Biochemist: The target is creatininase from Alphaproteobacteria: MKGVWLEDLTSSEARGRFDRGDAVVIPVASAGSQGADLPLGAGAMIARALGQRLIERLPVVVAPIVSFGGQWIQAETFRQILCEVVDAFRAQGVTRVVLLEAGLSTERRLEGPSGVLVLRVQDVPGGLIDRLRSGSTVEHETSMVLALAPRSVRPAASAGVGDPSHATAFKGERLLAAWSDALAAMLTAEWPQLDA

The starting minibinder is: MSKESFKVLKEALENFKNYKKDEILKEAKDKEEALDMIANYMEKQVAESGNEEAFHELLQVLEKAEKEMKEGDTKEKVVERFIEEVEKL

Here is the predicted structure of the unmutated complex.
């Protein structure tokens, strides 16, 4: 695999990757989901799966997920956490830093640090993703969780938001593949050196 | 794959052929929708067993069916190819 999880590296191994110009990808997820049948970690599962698919393709170092965004802590506090994480990487000589917002929210919620690239899954263009977007966000999130961890989807005791009845693991895999392809393309368009 | 997982998949396939195939051929608009409808039915059938190996194998068969789908395929051909792929297991 071309990339690696930061948490799997020693400090000297991490410095070696930073010195050769690997991009640092910081996944960002809220601790919640829209579907009543979904675990609160659904967004983090999706972010981790996309990070792993980028590792398989590109010389990236994927940081641990920065979670609790949205309703769990104040937006300004969360932004400051991201600023400090980015600054720490920059202080180690990392010049290619990107935030990966894997949430399927209808609007952009993440206000990243100034001058930092933010890749948002909901902003990724593509024909397949556009066709799949015709379903609900609950259907899409449920489909991806079914592909990743089918036992984690459990019938709710009460009615939830949205209709997951058309969710399939098969559809979820197609979504994960299409988004990972598009995200890899966006990263290489921004930094062509990653494709060398 | 275990003998138990084979049994789960084959029973789900027999239920599909008996109770769902004709509905899909009638209702699906095209080959892509037919495959999505196959996935929806078969996943529910296999999930009822609780057999994770069978569910994983089903997903692999579905992914292969999509990969082998050609632009000119009819929904009928896609359904028949899916049946053949499960029967090969």
């Amino acid at each position: 695999m071309k990339g690696v999880w930061l948490e799997d590296l020693t400090s000297s191994e991490a410095r070696g990757r930073f010195d050769r110009g690997d991009a640092v990808v910081i996944p960002v997820a809220s601790a919640g989901s829209q579907g009543a049948d979904l675990p609160l970690g659904a967004g983090a599962m999706i972010a981790r799966a996309l990070g792993q698919r980028l590792i398989e393709r590109l010389p990236v170092v994927v940081a641990p997920i920065v979670s609790f965004g949205g309703q769990w802590i104040q937006a300004e506090t969360f932004r400051q956490i991201l600023c400090e994480v980015v600054d720490a990487f920059r202080a180690q000589g990392v010049t290619r830093v990107v935030l990966l917002e894997a949430g399927l929210s209808t609007e952009r919620r993440l206000e990243g640090p100034s001058g930092v690239l933010v890749l948002r899954v909901q902003d990724v263009p593509g024909g397949l993703i556009d066709r799949l977007r015709s379903g609900s966000t609950v259907e899409h999130e449920t489909s991806m969780v079914l592909a990743l961890a089918p036992r984690s989807v459990r019938p709710a005791a009460s009615a939830g938001v949205g209709d997951p009845s058309h969710a399939t693991a098969f559809k979820g895999e197609r979504l994960l593949a299409a988004w990972s392809d598009a995200l890899a393309a966006m990263l290489t368009a921004e930094w062509p050196q990653l494709d060398a | 794959m275990s003998k138990e997982s084979f049994k789960v998949l084959k029973e789900a396939l027999e239920n599909f052929k008996n109770y769902k195939k004709d509905e899909i051929l009638k209702e699906a608009k095209d080959k892509e929708e037919a495959l999505d409808m196959i996935a929806n039915y078969m996943e529910k059938q296999v999930a009822e067993s609780g057999n994770e190996e069978a569910f994983h194998e089903l997903l692999q068969v579905l992914e292969k069916a999509e990969k082998e789908m050609k632009e000119g395929d009819t929904k009928e051909k896609v359904v028949e190819r899916f049946i053949e792929e499960v029967e090969k297991l």

Structural biologist: The structures and binding effects here, however plausible, are predictions rather than measurements.

Biochemist: Does Glu52Arg make this a better binder?

Structural biologist: No, it is predicted to be worse. Binder Glu52 forms a salt bridge with target Arg151. Arginine would put two positive charges together, which may be why the mutant has no reliable bound position.

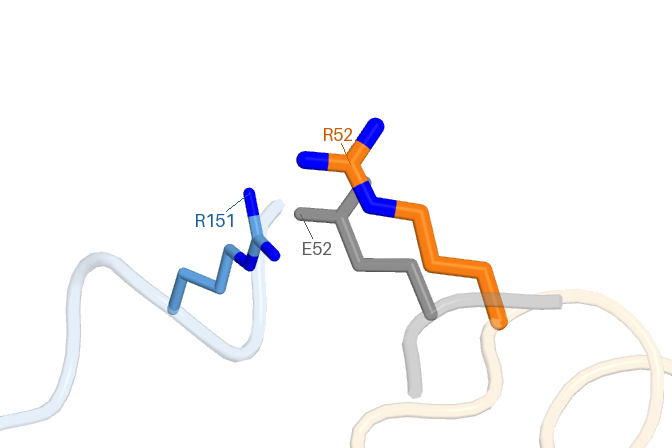
Glu52Arg beside target Arg151, with the old side chain gray, the new one orange and target residues blue. The close-ups each come from a single predicted structure, whose polar contacts are dashed; the text counts only contacts that most of the models share.

Biochemist: Could Leu62Tyr weaken the interaction?

Structural biologist: Yes, a large loss is predicted. Binder Leu62 rests against target Phe170, and with tyrosine no convincing complex forms. The bigger, more polar ring may not fit.

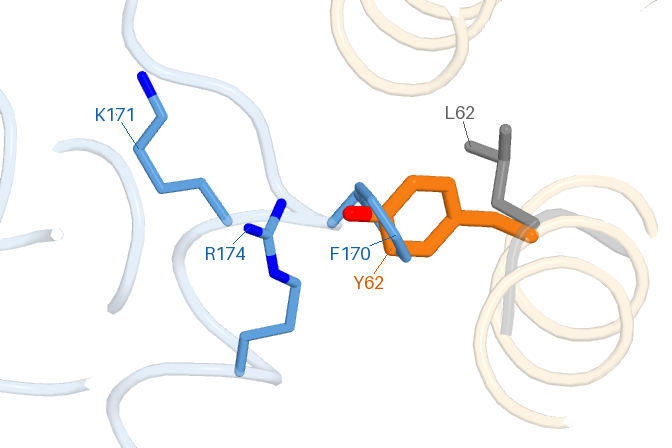
Leu62Tyr overlaid on the earlier pose, with target Phe170, Lys171 and Arg174.

Biochemist: Does the Phe55Tyr mutant hold the target more tightly?

Structural biologist: Seemingly not; its predicted grip loosens. Both rings touch target Pro150 and Ala169, so the contacts don't explain it. Perhaps the added hydroxyl is costly to bury.

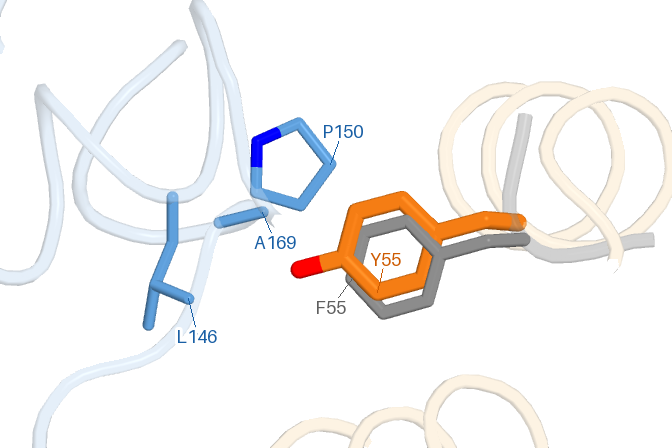
Phe55Tyr with target Leu146, Pro150 and Ala169.

Biochemist: I'm thinking about Asp36Ile. Worth it?

Structural biologist: Probably not; binding is predicted to fall sharply. Isoleucine cannot replace the salt bridge from binder Asp36 to target Arg174, and the binder's placement becomes uncertain.

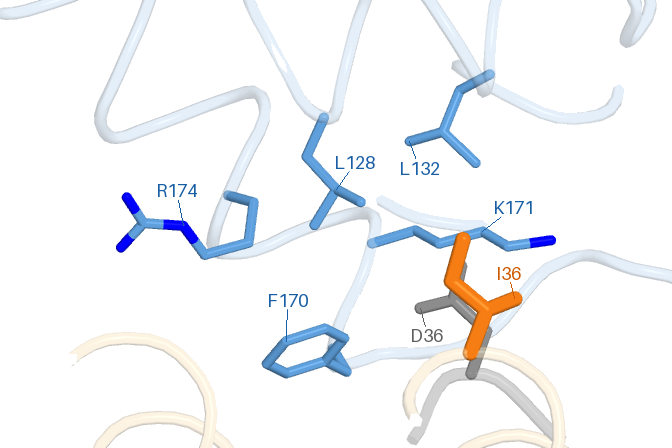
Asp36Ile with target Phe170, Lys171 and Arg174.

Biochemist: Do Asn40Leu and Glu66His together make a better binder?

Structural biologist: Yes, by prediction. Binder position 40 trades a hydrogen bond to the backbone of target Ser165 for packing against target His166, while still touching Thr168. Binder position 66 loses its salt bridge to target Arg174 but stays against Phe170. Neither substitution can take sole credit, and both carry forward in the best design so far.

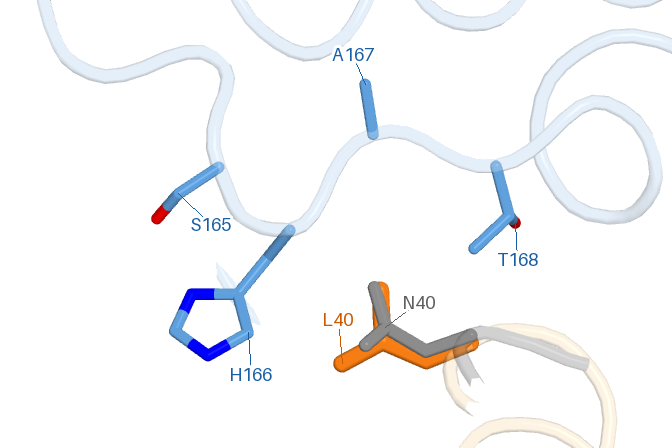
Asn40Leu with target Ser165, His166 and Thr168.

Biochemist: Could Leu40Gly weaken that design's interaction?

Structural biologist: Yes, weaker binding is expected. Leucine lies against target His166 and Thr168, whereas glycine, lacking a side chain, only grazes Thr168. Binder Glu52 also loses its packing against target Arg151.

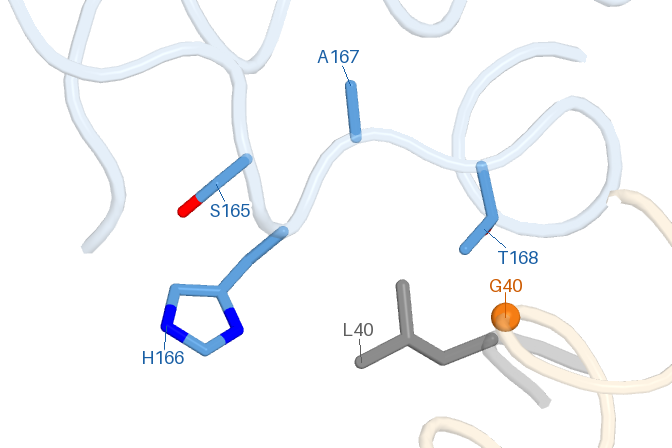
Leu40Gly with target Ser165, His166 and Thr168.

Biochemist: Does the Leu40Gln mutant hold on more tightly?

Structural biologist: Seemingly not; its modelled grip loosens. Glutamine restores the hydrogen bond to target Ser165 and keeps Thr168, but loses His166. Nonpolar packing appears worth more here than that bond, so leucine stays.

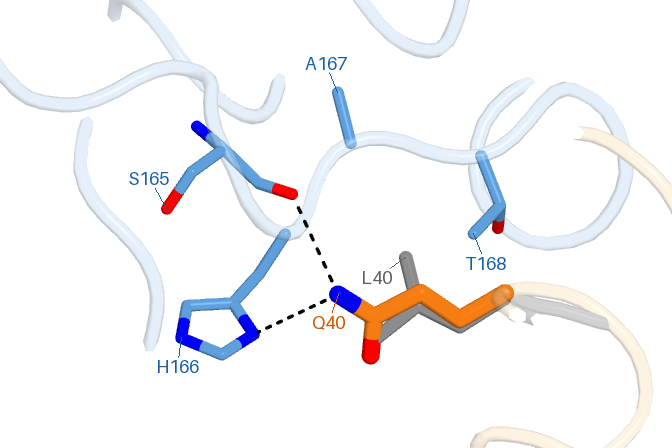
Leu40Gln with target Ser165, His166 and Thr168.

Biochemist: Is Phe55Ser worth making?

Structural biologist: Not for binding; little change is expected. Serine gives up the ring's contacts with target Pro150 and Ala169, suggesting they are dispensable in this design. Phenylalanine is retained.

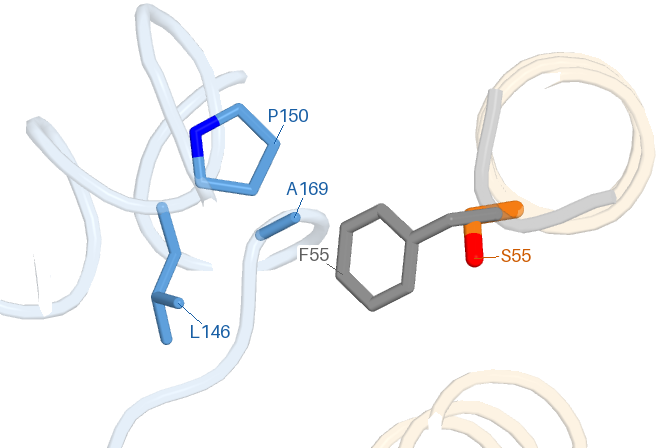
Phe55Ser with target Leu146, Pro150 and Ala169.

Biochemist: Does Glu32Asp improve the binder?

Structural biologist: No, it is predicted to be about the same. Binder Glu32 only brushes target Arg174, and the shorter aspartate makes no lasting contact, so little seems at stake. Glutamate stays.

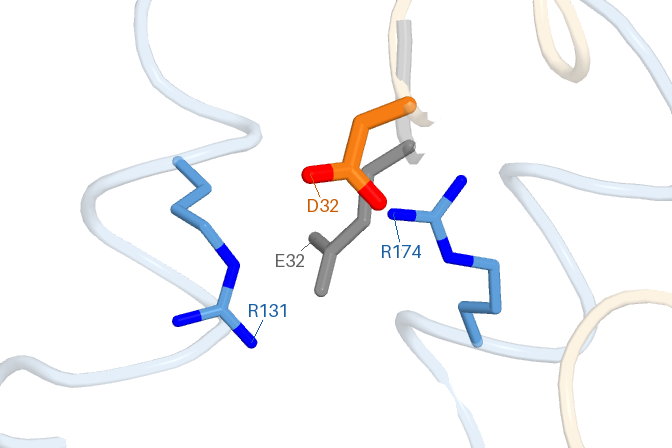
Glu32Asp with target Arg131 and Arg174.

Biochemist: Could Phe55Ile with Glu63Tyr weaken the interaction?

Structural biologist: Yes, predicted binding drops steeply. Binder Phe55 touches target Pro150 and Ala169, and binder Glu63 touches target Phe170 and Glu173. The mutant has no dependable docking position. Branched isoleucine or bulky tyrosine might fit poorly, but their effects can't be separated.

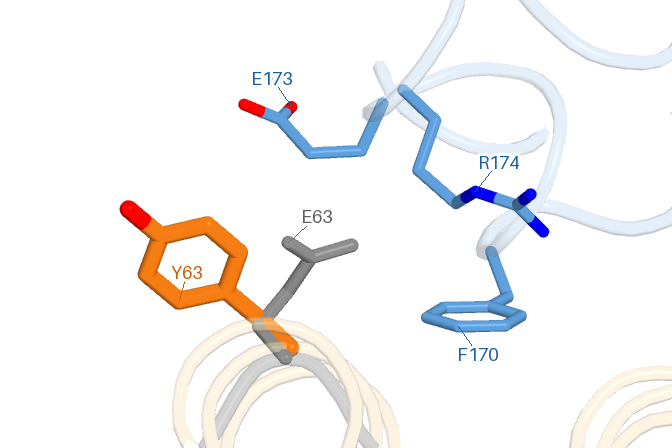
Glu63Tyr overlaid on the earlier pose, with target Phe170, Glu173 and Arg174.

Biochemist: Does the Glu52Leu mutant grip more tightly?

Structural biologist: Seemingly not; its predicted hold is far weaker, with no clear bound arrangement. Leucine cannot form the salt bridge to target Arg151. Since both neutral and positive replacements do worse, the negative charge probably matters.

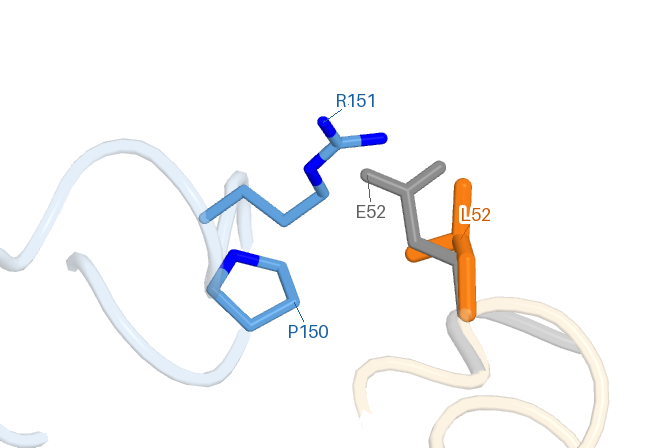
Glu52Leu overlaid on the earlier pose, with target Pro150 and Arg151.

Biochemist: What about Asp30Leu? Worth it?

Structural biologist: Probably not; a large fall in binding is predicted, and the complex becomes uncertain. Asp30 sits in a binder loop without steadily touching the target, so contacts don't explain this. Aspartate may help shape the loop.

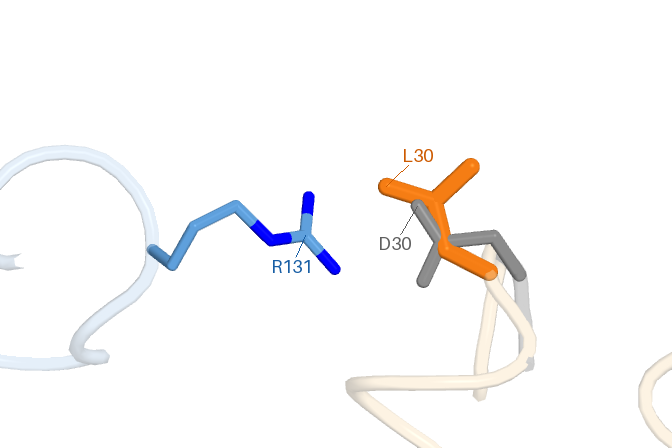
Asp30Leu overlaid on the earlier pose, with target Arg131.

Biochemist: Do Glu43Met and Leu59Ser make a better binder?

Structural biologist: No, a far worse one by prediction, with no settled placement. Binder Glu43 hydrogen-bonds to the backbone of target Ala169 and Phe170, and binder Leu59 leans on the same pair. Methionine cannot reproduce those bonds and serine offers little packing, so either could be responsible.

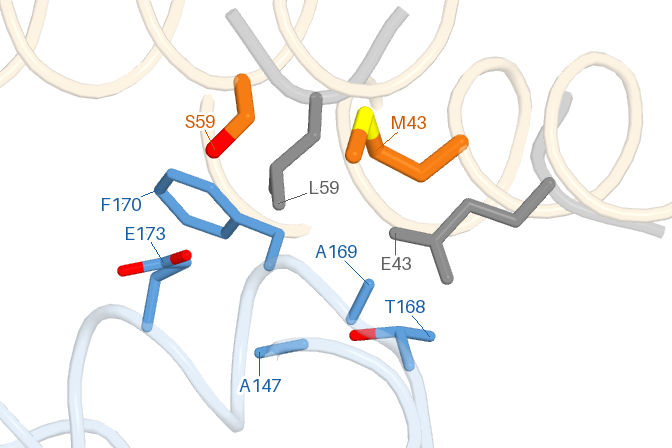
Glu43Met and Leu59Ser with target Thr168, Ala169 and Phe170.

Biochemist: Could Glu43Tyr with Leu62Met weaken the interaction?

Structural biologist: Yes, it is expected to be much weaker, and no credible complex emerges. The carboxylate that binds the target backbone disappears again, which casts suspicion on position 43. But the leucine against target Phe170 changes too, so the cause isn't isolated.

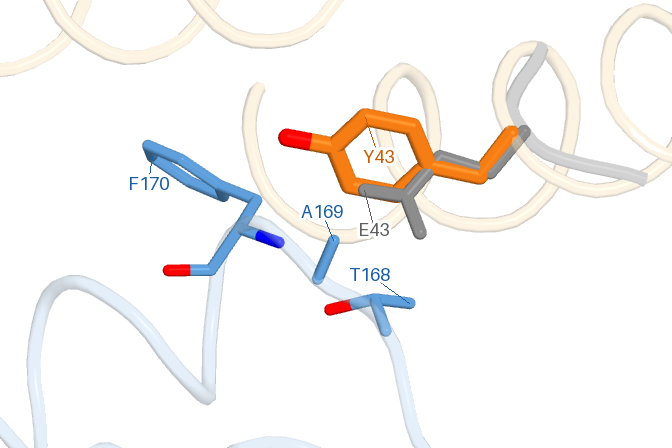
Glu43Tyr overlaid on the earlier pose, with target Thr168, Ala169 and Phe170.

Biochemist: Does the Ala39Val mutant hold on more tightly?

Structural biologist: Seemingly not; its computed grip loosens greatly. Binder Ala39 nestles against target Thr168 and Phe170, while the valine mutant finds no reliable fit. There is probably no room for two more methyl groups.

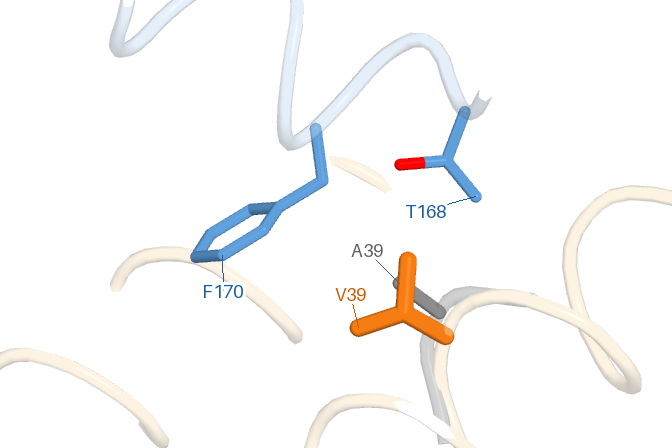
Ala39Val with target Thr168 and Phe170.

Biochemist: I'm considering Ala47Phe. Worth it?

Structural biologist: Probably, yes. A gain in binding is predicted. Ala47, on the binder's second helix, makes no stable target contact, but phenylalanine reaches target Leu146 and Pro150. Covering that nonpolar patch plausibly explains the gain, and this becomes the best design so far.

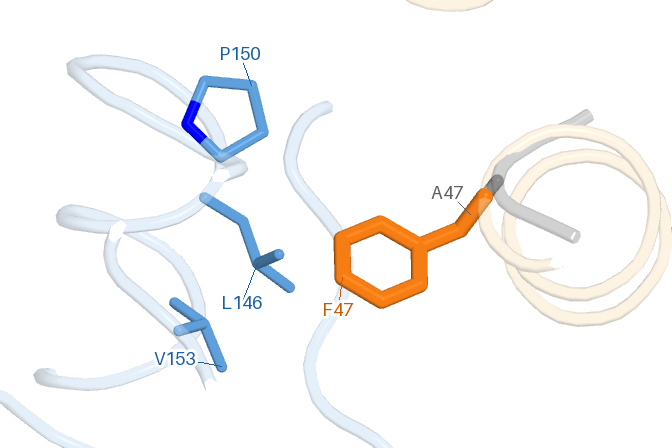
Ala47Phe with target Leu146, Pro150 and Val153.

Biochemist: Does Glu63Leu make that a better binder?

Structural biologist: Yes, it is predicted to. On the binder's third helix, leucine touches target Phe170 and Glu173 as glutamate does, but presumably avoids repelling Glu173. Elsewhere, binder Phe47, Glu52 and Phe55 gain contacts with target Val153, Pro150 and Leu146, respectively. The substitution carries forward.

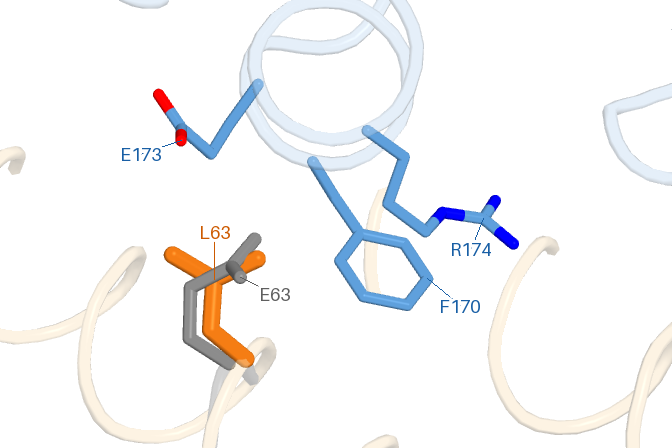
Glu63Leu with target Phe170, Glu173 and Arg174.

Biochemist: Could Glu33Asp weaken the interaction?

Structural biologist: Unlikely; predicted binding stays similar. Binder Glu33 has no persistent target contact, and aspartate merely skims target Arg131. Binder Glu32 also settles against that arginine without evident benefit, so the substitution is left out.

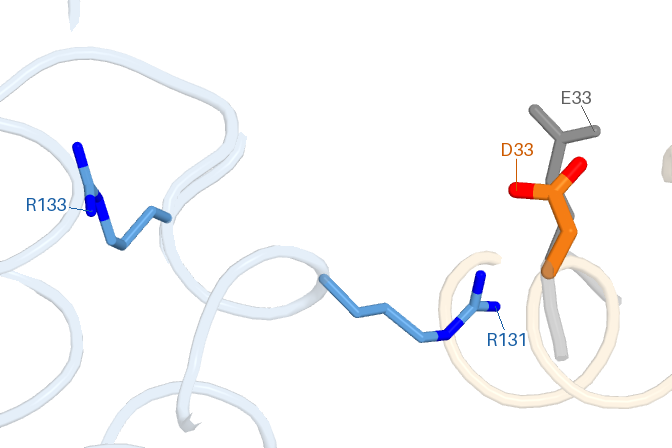
Glu33Asp with target Arg131 and Arg133.

Biochemist: Which design is best overall?

Structural biologist: The one carrying Asn40Leu, Ala47Phe, Glu63Leu and Glu66His, predicted to bind far better than the start: MSKESFKVLKEALENFKNYKKDEILKEAKDKEEALDMIALYMEKQVFESGNEEAFHELLQVLLKAHKEMKEGDTKEKVVERFIEEVEKL

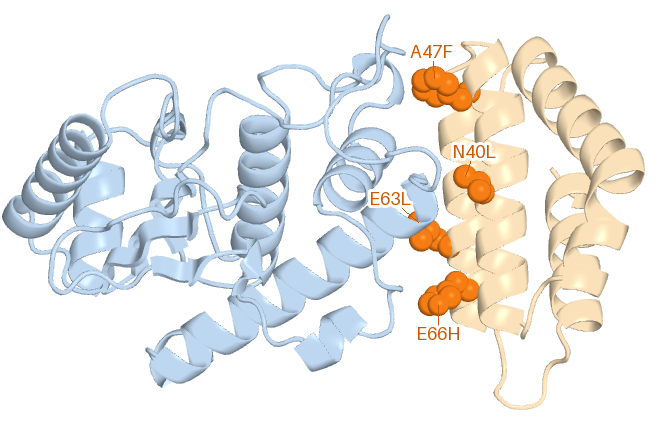
The final complex, with the target pale blue, the binder pale orange and side chains that differ from the start as orange spheres.

Biochemist: What does this target want from a binder?

Structural biologist: The predictions favor nonpolar packing held in place by acidic side chains. Binder Asp36 and Glu52 pair with target Arg174 and Arg151, while binder Glu43 bonds to the target backbone at Ala169 and Phe170.

Around target Phe170, they favor a small alanine at binder position 39 and leucines at 62 and 63, alongside Leu35, Leu59 and His66, whose individual contributions are untested. Binder position 40 suits leucine against target His166 and Thr168, and position 47 suits phenylalanine over target Leu146, Pro150 and Val153.

They argue against removing those acidic anchors or the binder's loop residue Asp30, adding bulk at binder positions 39 or 62, putting tyrosine at 55, and facing target Glu173 with another negative charge.